# Mutations in an antibody Fv modelled against a DUF493 protein

The target is a DUF493 domain-containing protein from Bacteroidota, possibly one domain of the full protein. The site spans a helix, a neighboring strand and the loop joining them. All structures and binding effects described here are computed, not measured.

Target sequence: METDTTEERLTRLLENQQWPLRYMFKFIVPNRDGNVDKVNQLMPSNGKLSYKHTPNLQYVSITCVAQMHSAEEIVGITSRVVAIPGAMAL

Starting Fv: VH: QVQLQESGGGLVQPRGSLKLSCAASGFTFSKYSMNWVRQAPGKGLEWVARIENKADNYATYYADSVRDRFTISRDDSQSMLYLQMNNLKTEDTGIYYCVRVMGGQLFDYWGQGTTLTVSS VL: DIQLTQSPSSLAVSAGEKVTMNCKSSQNLSDEDGYSNYLAWYRQKPGQSPKLLIYWAKIRKSGVPDRFTGSGSGTDFTLTISSVQAEDLAVYYCKQHLDLPTFGGGTKLEIK

Predicted structure:
């Protein structure tokens, strides 16, 4: 039994884009097990990052705006983040 | 495991030149922006220079104190970062750290440092 | 450029005591929405290179003990160590990560 993955949906959305383009990544992770570190390490180093968190700091939303050069870069980053337990791509 | 190893420090006369190297391993070097940070003896930390990855056309940035004297460069095929330092001043004396940047402009891994002494 | 002023420049405390140190920025370090505060704290133990402790003012780096807490917003930031241990002997630097990097002058923590 299959459902569309985030990877498959992103691939379809990005197939005919002109490159480079400005892309906004948005993820939510549980603030445990170094997850925020893991997300930050996976973002483009020159990306503009911002965050929000729940009042109790148990979840962190991370936004990264960066110039991206291929769909494969975007899908690759997104796939690695969503592999983090409890992580969601928005 | 991420490793950054600096080399090439030493004793140099004022107005002299020296080139620092940093060997990187344990990560895909070509994907990361890289920096040099220095620390004068008994003093605080000072950012020196940054070089972006290939996707950002290897753009370079310098602190005002070193602009036009220092040149940061990289060789992605050898996973090496360099700092060419010309017209050295005694104020350039210190420990020079090779630093990796993670997202958010955060310095997540630092080398052990290499020492430059500029003295008459 | 963004100037960071740390205080005190040094302090000495006994193990188990609470320590507070401050970092003041010449410019607002928050984004337009006021949520993200681009202030990090680094620890440099004697003879070692610096290590990242806290970023976005409040988020602890993986492996950093709970006794380290970052707080503050805008231009005024605080690092608190709730129960200081002998291994906390170090110089602590704040750094802004909003623009090209700048560091504070450091706070030296000694353990009596």
């Amino acid at each position: 039994m299959e459902t569309d993955t985030t990877e498959e949906r992103l691939t379809r959305l990005l197939e005919n884009q002109q490159w480079p383009l400005r892309y906004m990544f948005k993820f939510i992770v549980p603030n445990r097990d170094g997850n925020v570190d893991k997300v930050n390490q996976l973002m483009p180093s020159n990306g503009k990052l911002s965050y929000k968190h729940t009042p109790n700091l148990q979840y962190v939303s991370i936004t990264c705006v960066a110039q991206m050069h291929s769909a494969e870069e975007i899908v690759g980053i997104t796939s690695r983040v969503v592999a983090i337990p409890g992580a969601m791509a928005l | 495991q991420v490793q950054l190893q600096e080399s090439g420090g030493g004793l140099v006369q004022p107005r002299g030149s020296l080139k620092l190297s940093c060997a990187a391993s344990g990560f895909t070097f070509s994907k990361y922006s890289m920096n040099w940070v220095r620390q004068a003896p008994g003093k605080g930390l000072e950012w020196v220079a940054r070089i972006e990855n290939k996707a950002d056309n290897y753009a370079t940035y310098y602190a005002d104190s070193v602009r036009d004297r220092f040149t940061i460069s990289r060789d992605d095929s050898q996973s090496m970062l360099y700092l060419q330092m010309n017209n050295l001043k005694t104020e350039d004396t210190g420990i020079y750290y090779c630093v990796r940047v993670m997202g958010g402009q955060l310095f997540d891994y630092w080398g052990q440092g290499t020492t430059l002494t500029v003295s008459s | 450029d963004i100037q960071l002023t740390q205080s005190p420049s040094s302090l000495a405390v006994s193990a188990g005591e609470k320590v507070t140190m401050n970092c003041k920025s010449s410019q607002n370090l928050s984004d337009e929405d006021g949520y993200s505060n681009y202030l990090a704290w680094y620890r440099q133990k004697p003879g070692q290179s610096p290590k990242l402790l806290i970023y976005w003012a409040k988020i602890r780096k993986s492996g950093v003990p709970d006794r380290f807490t970052g707080s503050g917003s805008g231009t005024d930031f605080t690092l608190t160590i709730s129960s200081v241990q002998a291994e906390d002997l170090a110089v602590y630097y704040c750094k802004q990560h909003l623009d090209l990097p700048t560091f504070g002058g450091g706070t030296k923590l000694e353990i009596k």

Numbering is sequential along each chain, not by an antibody scheme. Binder residues are labelled VH or VL, and unlabelled residues belong to the target. Initially, VH mainly meets the loop at S45 and N46, while VL covers the helix at V36 and D37 and the strand from L49 to K52.

## 1. VH S33N/G103A

VH S33N/G103A appears beneficial to predicted binding. In CDR-H3, VH A103 trades glycine's backbone hydrogen bond with N40 for packing against M43, G47 and L49, while VH V101 and G104 gain backbone bonds to S45 and G47. VH N33 retains the bond to S45 and adds contact with N46. A closer fit around the loop probably explains the gain, though neither mutation is isolated. Both are carried forward.

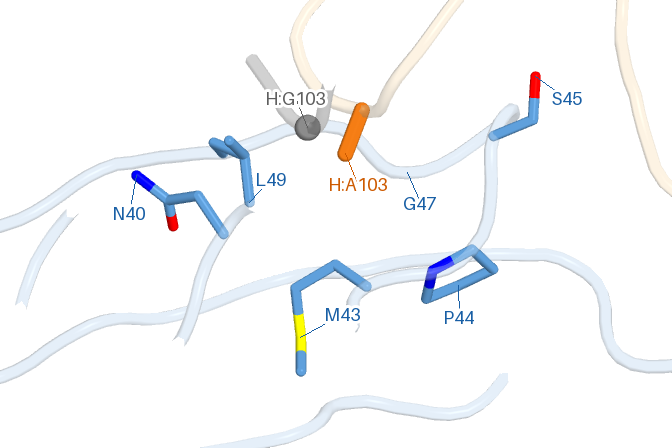
VH G103A is shown near M43, G47 and L49, with the old side chain gray, the new one orange and target residues blue. The close-ups each come from a single predicted structure, whose polar contacts are dashed; the text counts only contacts that most of the models share.

## 2. VH Q105N with VL Y38G/Y55S/R60P

The predicted effect of this mutant on binding is negative. VL Y38 hydrogen-bonds to the L49 backbone, and the framework residue VL Y55 bonds to and packs against D37 and N40. Their small replacements make no lasting contact, the likely cause, since the other two positions contribute little directly.

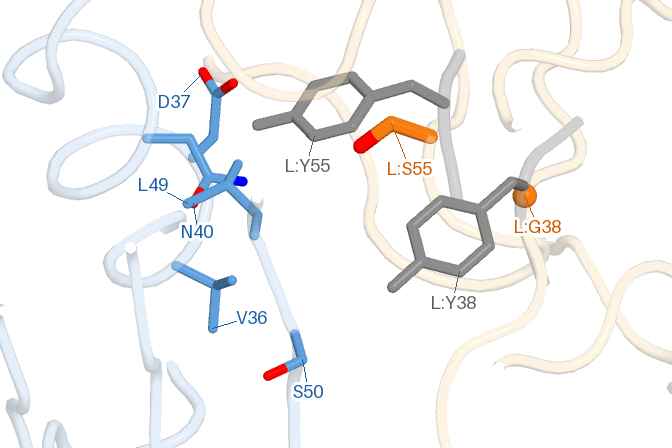
VL Y55S and Y38G are shown near D37, N40 and L49.

## 3. VH A103T with VL S36D/K58R/S62K

This mutant is predicted to bind far less strongly than the best design so far. No reliable pose emerges, so new contacts cannot be read. Branched threonine may crowd the space by M43 and L49, or the charged replacements may disrupt the bonds from VL S36 to Y51 and from VL S62 to D37 and Q41.

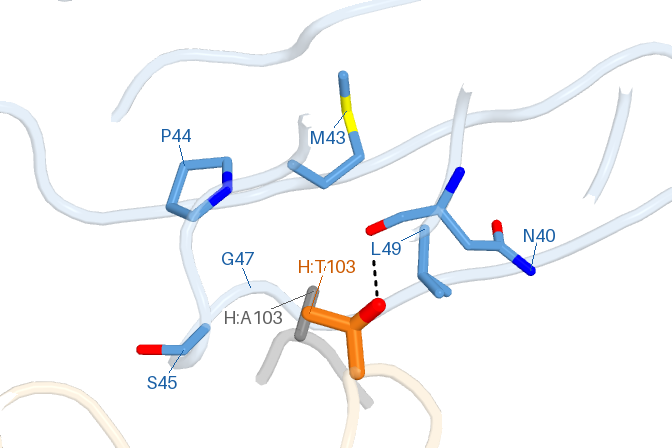
VH A103T is shown near M43, G47 and L49.

## 4. VH Y32T/D56L/V101T with VL D31W

Carrying these mutations, the binder is expected to attach much less firmly. Its placement is again uncertain. VH Y32 and V101 previously engage S45, and VH D56 forms a hydrogen bond to N46 that a leucine side chain cannot make. Disturbed loop recognition is plausible, although bulky VL W31 may also contribute.

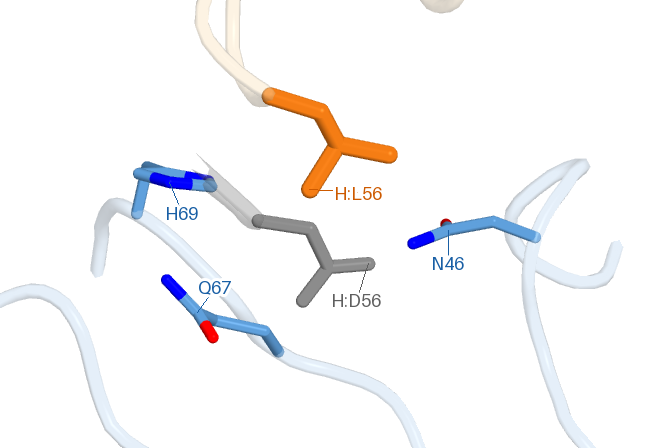
VH D56L is shown near N46, Q67 and H69.

## 5. VL Y55V

VL Y55V appears detrimental to predicted binding. Valine loses both the hydrogen bonds and the packing with D37 and N40. This single mutation suggests that the polar helix face needs tyrosine's reach, its hydroxyl or both.

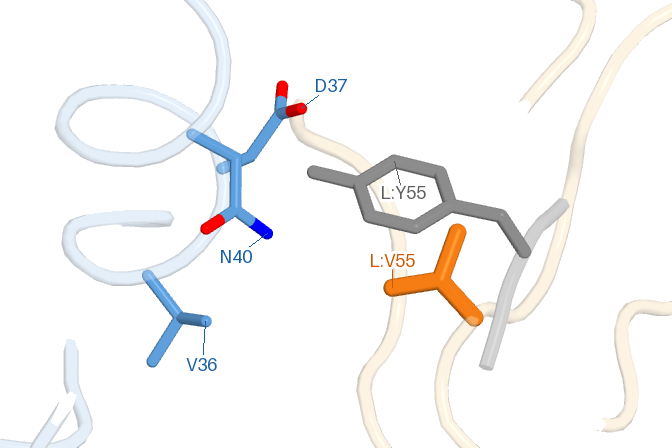
VL Y55V is shown near V36, D37 and N40.

## 6. VH A103S with VL K61N

The computed effect of this pair on binding is strongly negative. VH S103 gains a bond to the N40 backbone, but VH Y32 and N33 lose contacts with S45. VL N61 gives up lysine's salt bridge to D37. Either a hydroxyl beside nonpolar M43 and L49 or the missing charge could be responsible.

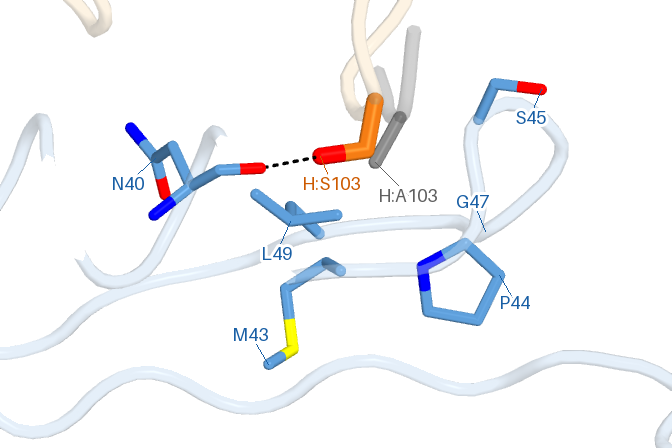
VH A103S is shown near N40, M43, S45 and L49.

## 7. VH N53D with VL Y35E

This mutant is predicted to bind about as strongly as the best design so far. Like the tyrosine, VL E35 lies against K52, and it adds hydrogen bonds to the H53 backbone and side chain. VH D53 largely loses contact with N46. The changes may offset each other, or both may matter little.

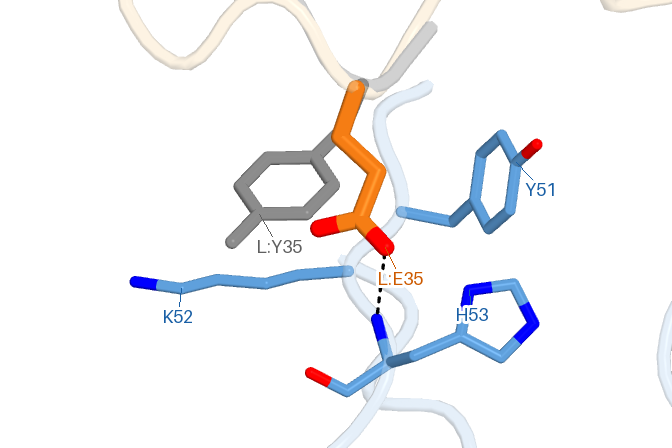
VL Y35E is shown near Y51, K52 and H53.

## 8. VL K61F/S62D

With VL K61F/S62D, the binder is expected to attach less firmly. VL F61 rests against D37 without a salt bridge, while VL D62 keeps only the backbone bond to D37 and places a negative charge beside it. Exchanging attraction for repulsion probably accounts for the decline.

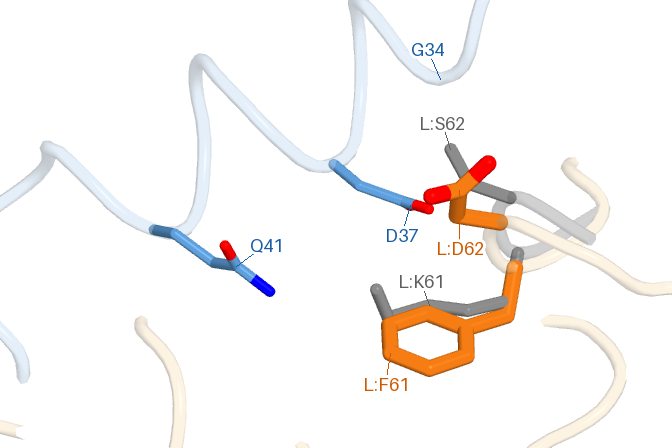
VL S62D and K61F are shown near G34, D37 and Q41, with the old binder superposed on the new pose.

## 9. VH N53H with VL S36V

This pair appears detrimental to predicted binding. VH H53 preserves the packing on N46. VL V36 contacts S50 and Y51 but lacks serine's bond to the Y51 backbone. Both replacements are larger and may fit poorly, but the contacts do not settle the cause.

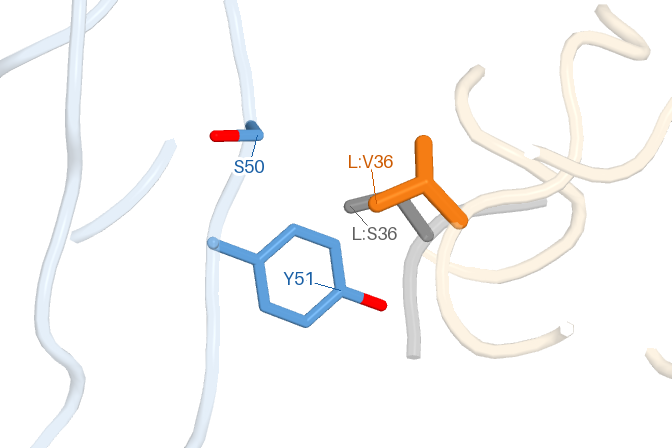
VL S36V is shown near S50 and Y51.

## 10. VL I59N

The modelled effect of VL I59N on binding is negative. Asparagine touches V36 as isoleucine does, but a polar amide is presumably a poorer partner for this hydrophobic side chain. Nearby, VL S62 loses its bond to Q41.

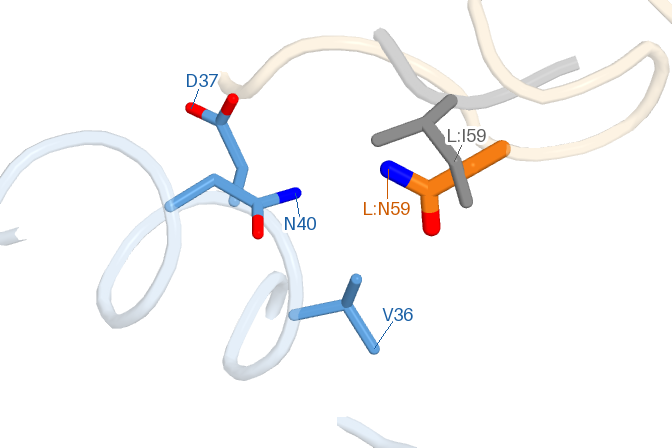
VL I59N is shown near V36, D37 and N40.

## 11. VH D56E/G104W

VH D56E/G104W is predicted to bind far less strongly than the best design so far. VH E56 still bonds to N46, and VH W104 keeps the G47 backbone bond while adding contacts with S45 and K48. However, VH Y32 and V101 lose their hold on S45, suggesting that the added bulk unsettles the fit around the loop.

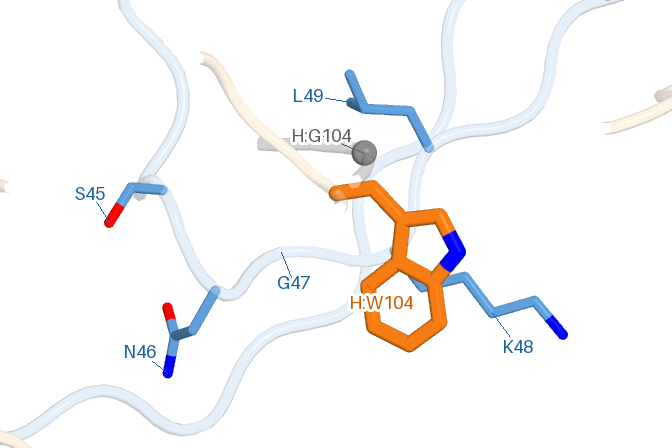
VH G104W is shown near S45, G47 and K48.

## 12. VH N53T

Carrying VH N53T, the binder is expected to attach about as firmly. Threonine drops asparagine's packing on N46, so that contact seems dispensable. The mutation is not retained.

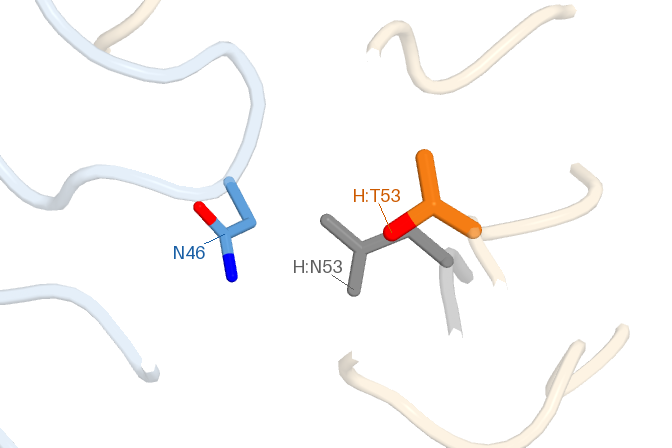
VH N53T is shown near N46.

## 13. VH Y32R with VL I59W

This pair appears largely inconsequential for predicted binding. VL W59 keeps the V36 contact, extends to N31 and V60, and packs against and bonds to Y51. Meanwhile, VH R32 only grazes S45, and the salt bridge from VL K61 to D37 disappears. Gains and losses may cancel, and neither mutation is kept.

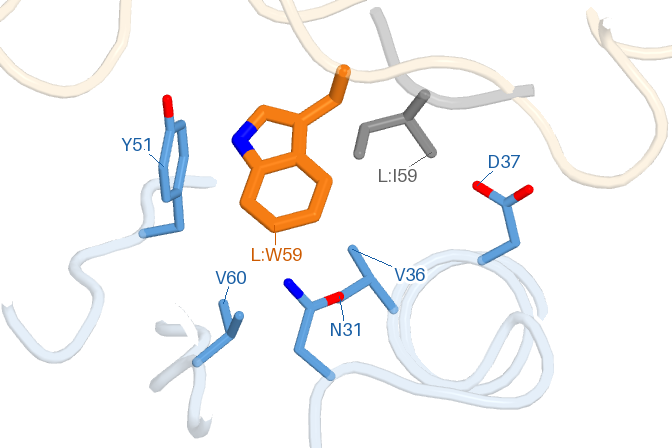
VL I59W is shown near N31, V36, Y51 and V60.

## 14. VH N53H/K54S with VL Y55W/K58R

The predicted effect of this mutant on binding is strongly negative. VL W55 covers V36, D37 and N40 without tyrosine's hydrogen bonds, and VH S54 loses lysine's contact with H69. Contacts at the other two positions hardly change. Ring packing alone may be insufficient at VL 55, although this mutant cannot establish that.

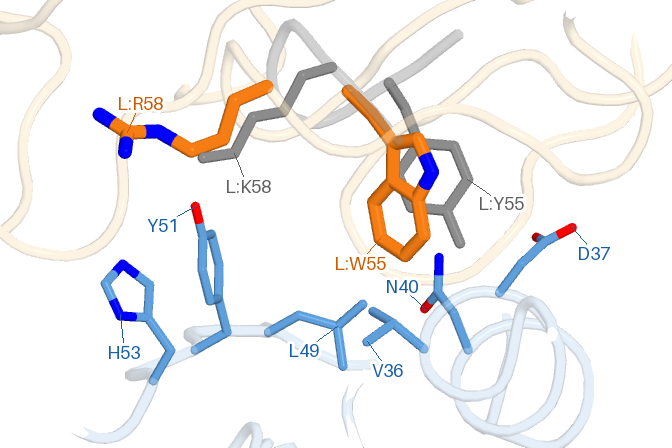
VL Y55W and K58R are shown near D37, N40, Y51 and H53.

## 15. VL Y35D

VL Y35D is predicted to bind more strongly than the best design so far. In CDR-L1, aspartate keeps the K52 contact, bonds to the H53 backbone and side chain, and gains a backbone-to-backbone bond with Y51. Glutamate in mutant 7 lacks that last bond, so the shorter side chain may seat the main chain better along the strand. VL D33 loses a salt bridge to K52, yet the balance is favorable and the mutation is carried forward.

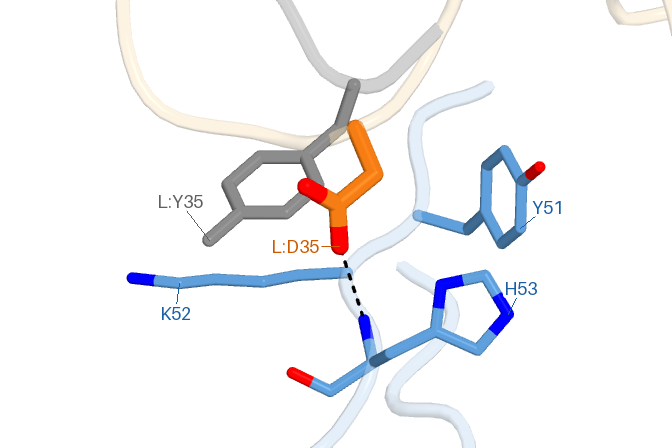
VL Y35D is shown near Y51, K52 and H53.

## 16. VH N57S with VL S36A/W56M/K58L

Carrying these mutations, the binder is expected to attach more firmly. VL A36 packs on Y51 without serine's hydrogen bond. VL M56 keeps L49 and Y51 but relinquishes tryptophan's contacts with V36, N40 and S50. VL L58 only brushes Y51, and VH 57 makes no lasting contact before or after. Slimmer nonpolar side chains may settle better against the strand, but the contacts do not clearly explain the gain. All four are carried forward.

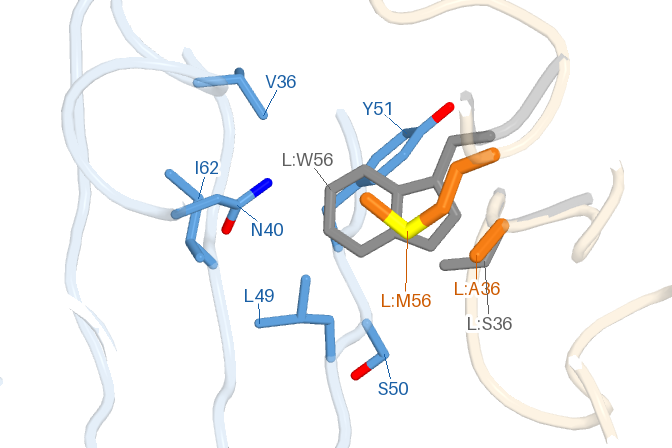
VL W56M and S36A are shown near L49, S50 and Y51.

## 17. VL A36R/Y38H/Y55T/S62G

This mutant appears strongly detrimental to predicted binding. VL R36 gains a bond to S50, but VL D35 loses its bonds to the Y51 and H53 backbones. VL H38 no longer holds L49, VL T55 scarcely reaches N40, and VL G62 retains only the backbone bond to D37. Weakening both the helix and strand contacts probably outweighs the new bond.

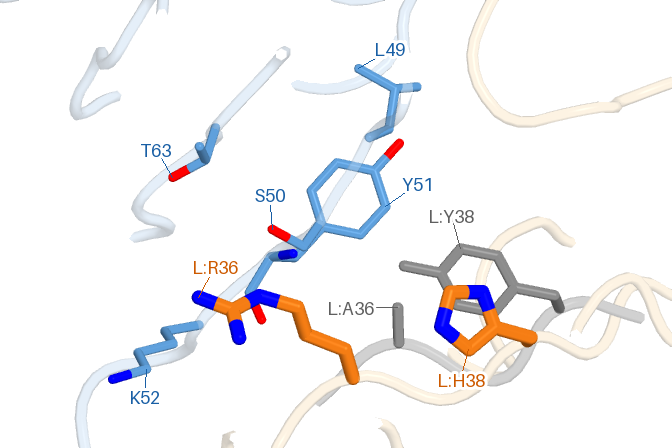
VL A36R and Y38H are shown near L49, S50 and Y51.

## The resulting design

Mutant 16 is the best overall, combining VH S33N/N57S/G103A with VL Y35D/S36A/W56M/K58L. It has a confidently modelled interface and is predicted to bind far better than the starting Fv.

Final sequence: VH: QVQLQESGGGLVQPRGSLKLSCAASGFTFSKYNMNWVRQAPGKGLEWVARIENKADSYATYYADSVRDRFTISRDDSQSMLYLQMNNLKTEDTGIYYCVRVMAGQLFDYWGQGTTLTVSS VL: DIQLTQSPSSLAVSAGEKVTMNCKSSQNLSDEDGDANYLAWYRQKPGQSPKLLIYMALIRKSGVPDRFTGSGSGTDFTLTISSVQAEDLAVYYCKQHLDLPTFGGGTKLEIK

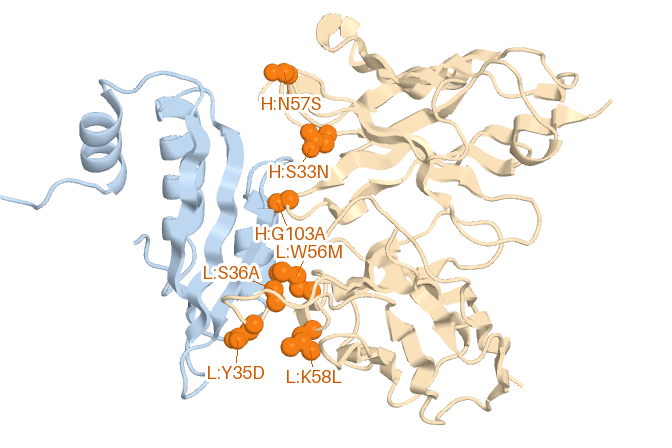
The final complex is shown with the target pale blue, the binder pale orange and side chains differing from the start as orange spheres.

## What the predictions favor

At the target's loop, the predictions favor small residues at VH 103 and 104, with alanine against M43 and L49 and glycine bonding to the G47 backbone. VH N33 and V101 hold S45, and VH D56 bonds to N46. These preferences come from combined mutations and are therefore tentative.

At the helix, they favor tyrosine at VL 55 for D37 and N40, and a hydrophobic residue at VL 59 for V36, both supported by single mutations. VL K61 and S62 complement D37 with a positive charge and hydrogen bonds.

Along the strand, they favor aspartate at VL 35 for Y51 and H53, also supported by a single mutation. VL Y38 bonds to the L49 backbone, while VL A36 and M56 supply modest nonpolar packing around Y51.

The changes to avoid are replacing either interface tyrosine at VL 38 or 55, putting a polar amide against V36, adding negative charge beside D37, and enlarging the small CDR-H3 residues that meet the loop.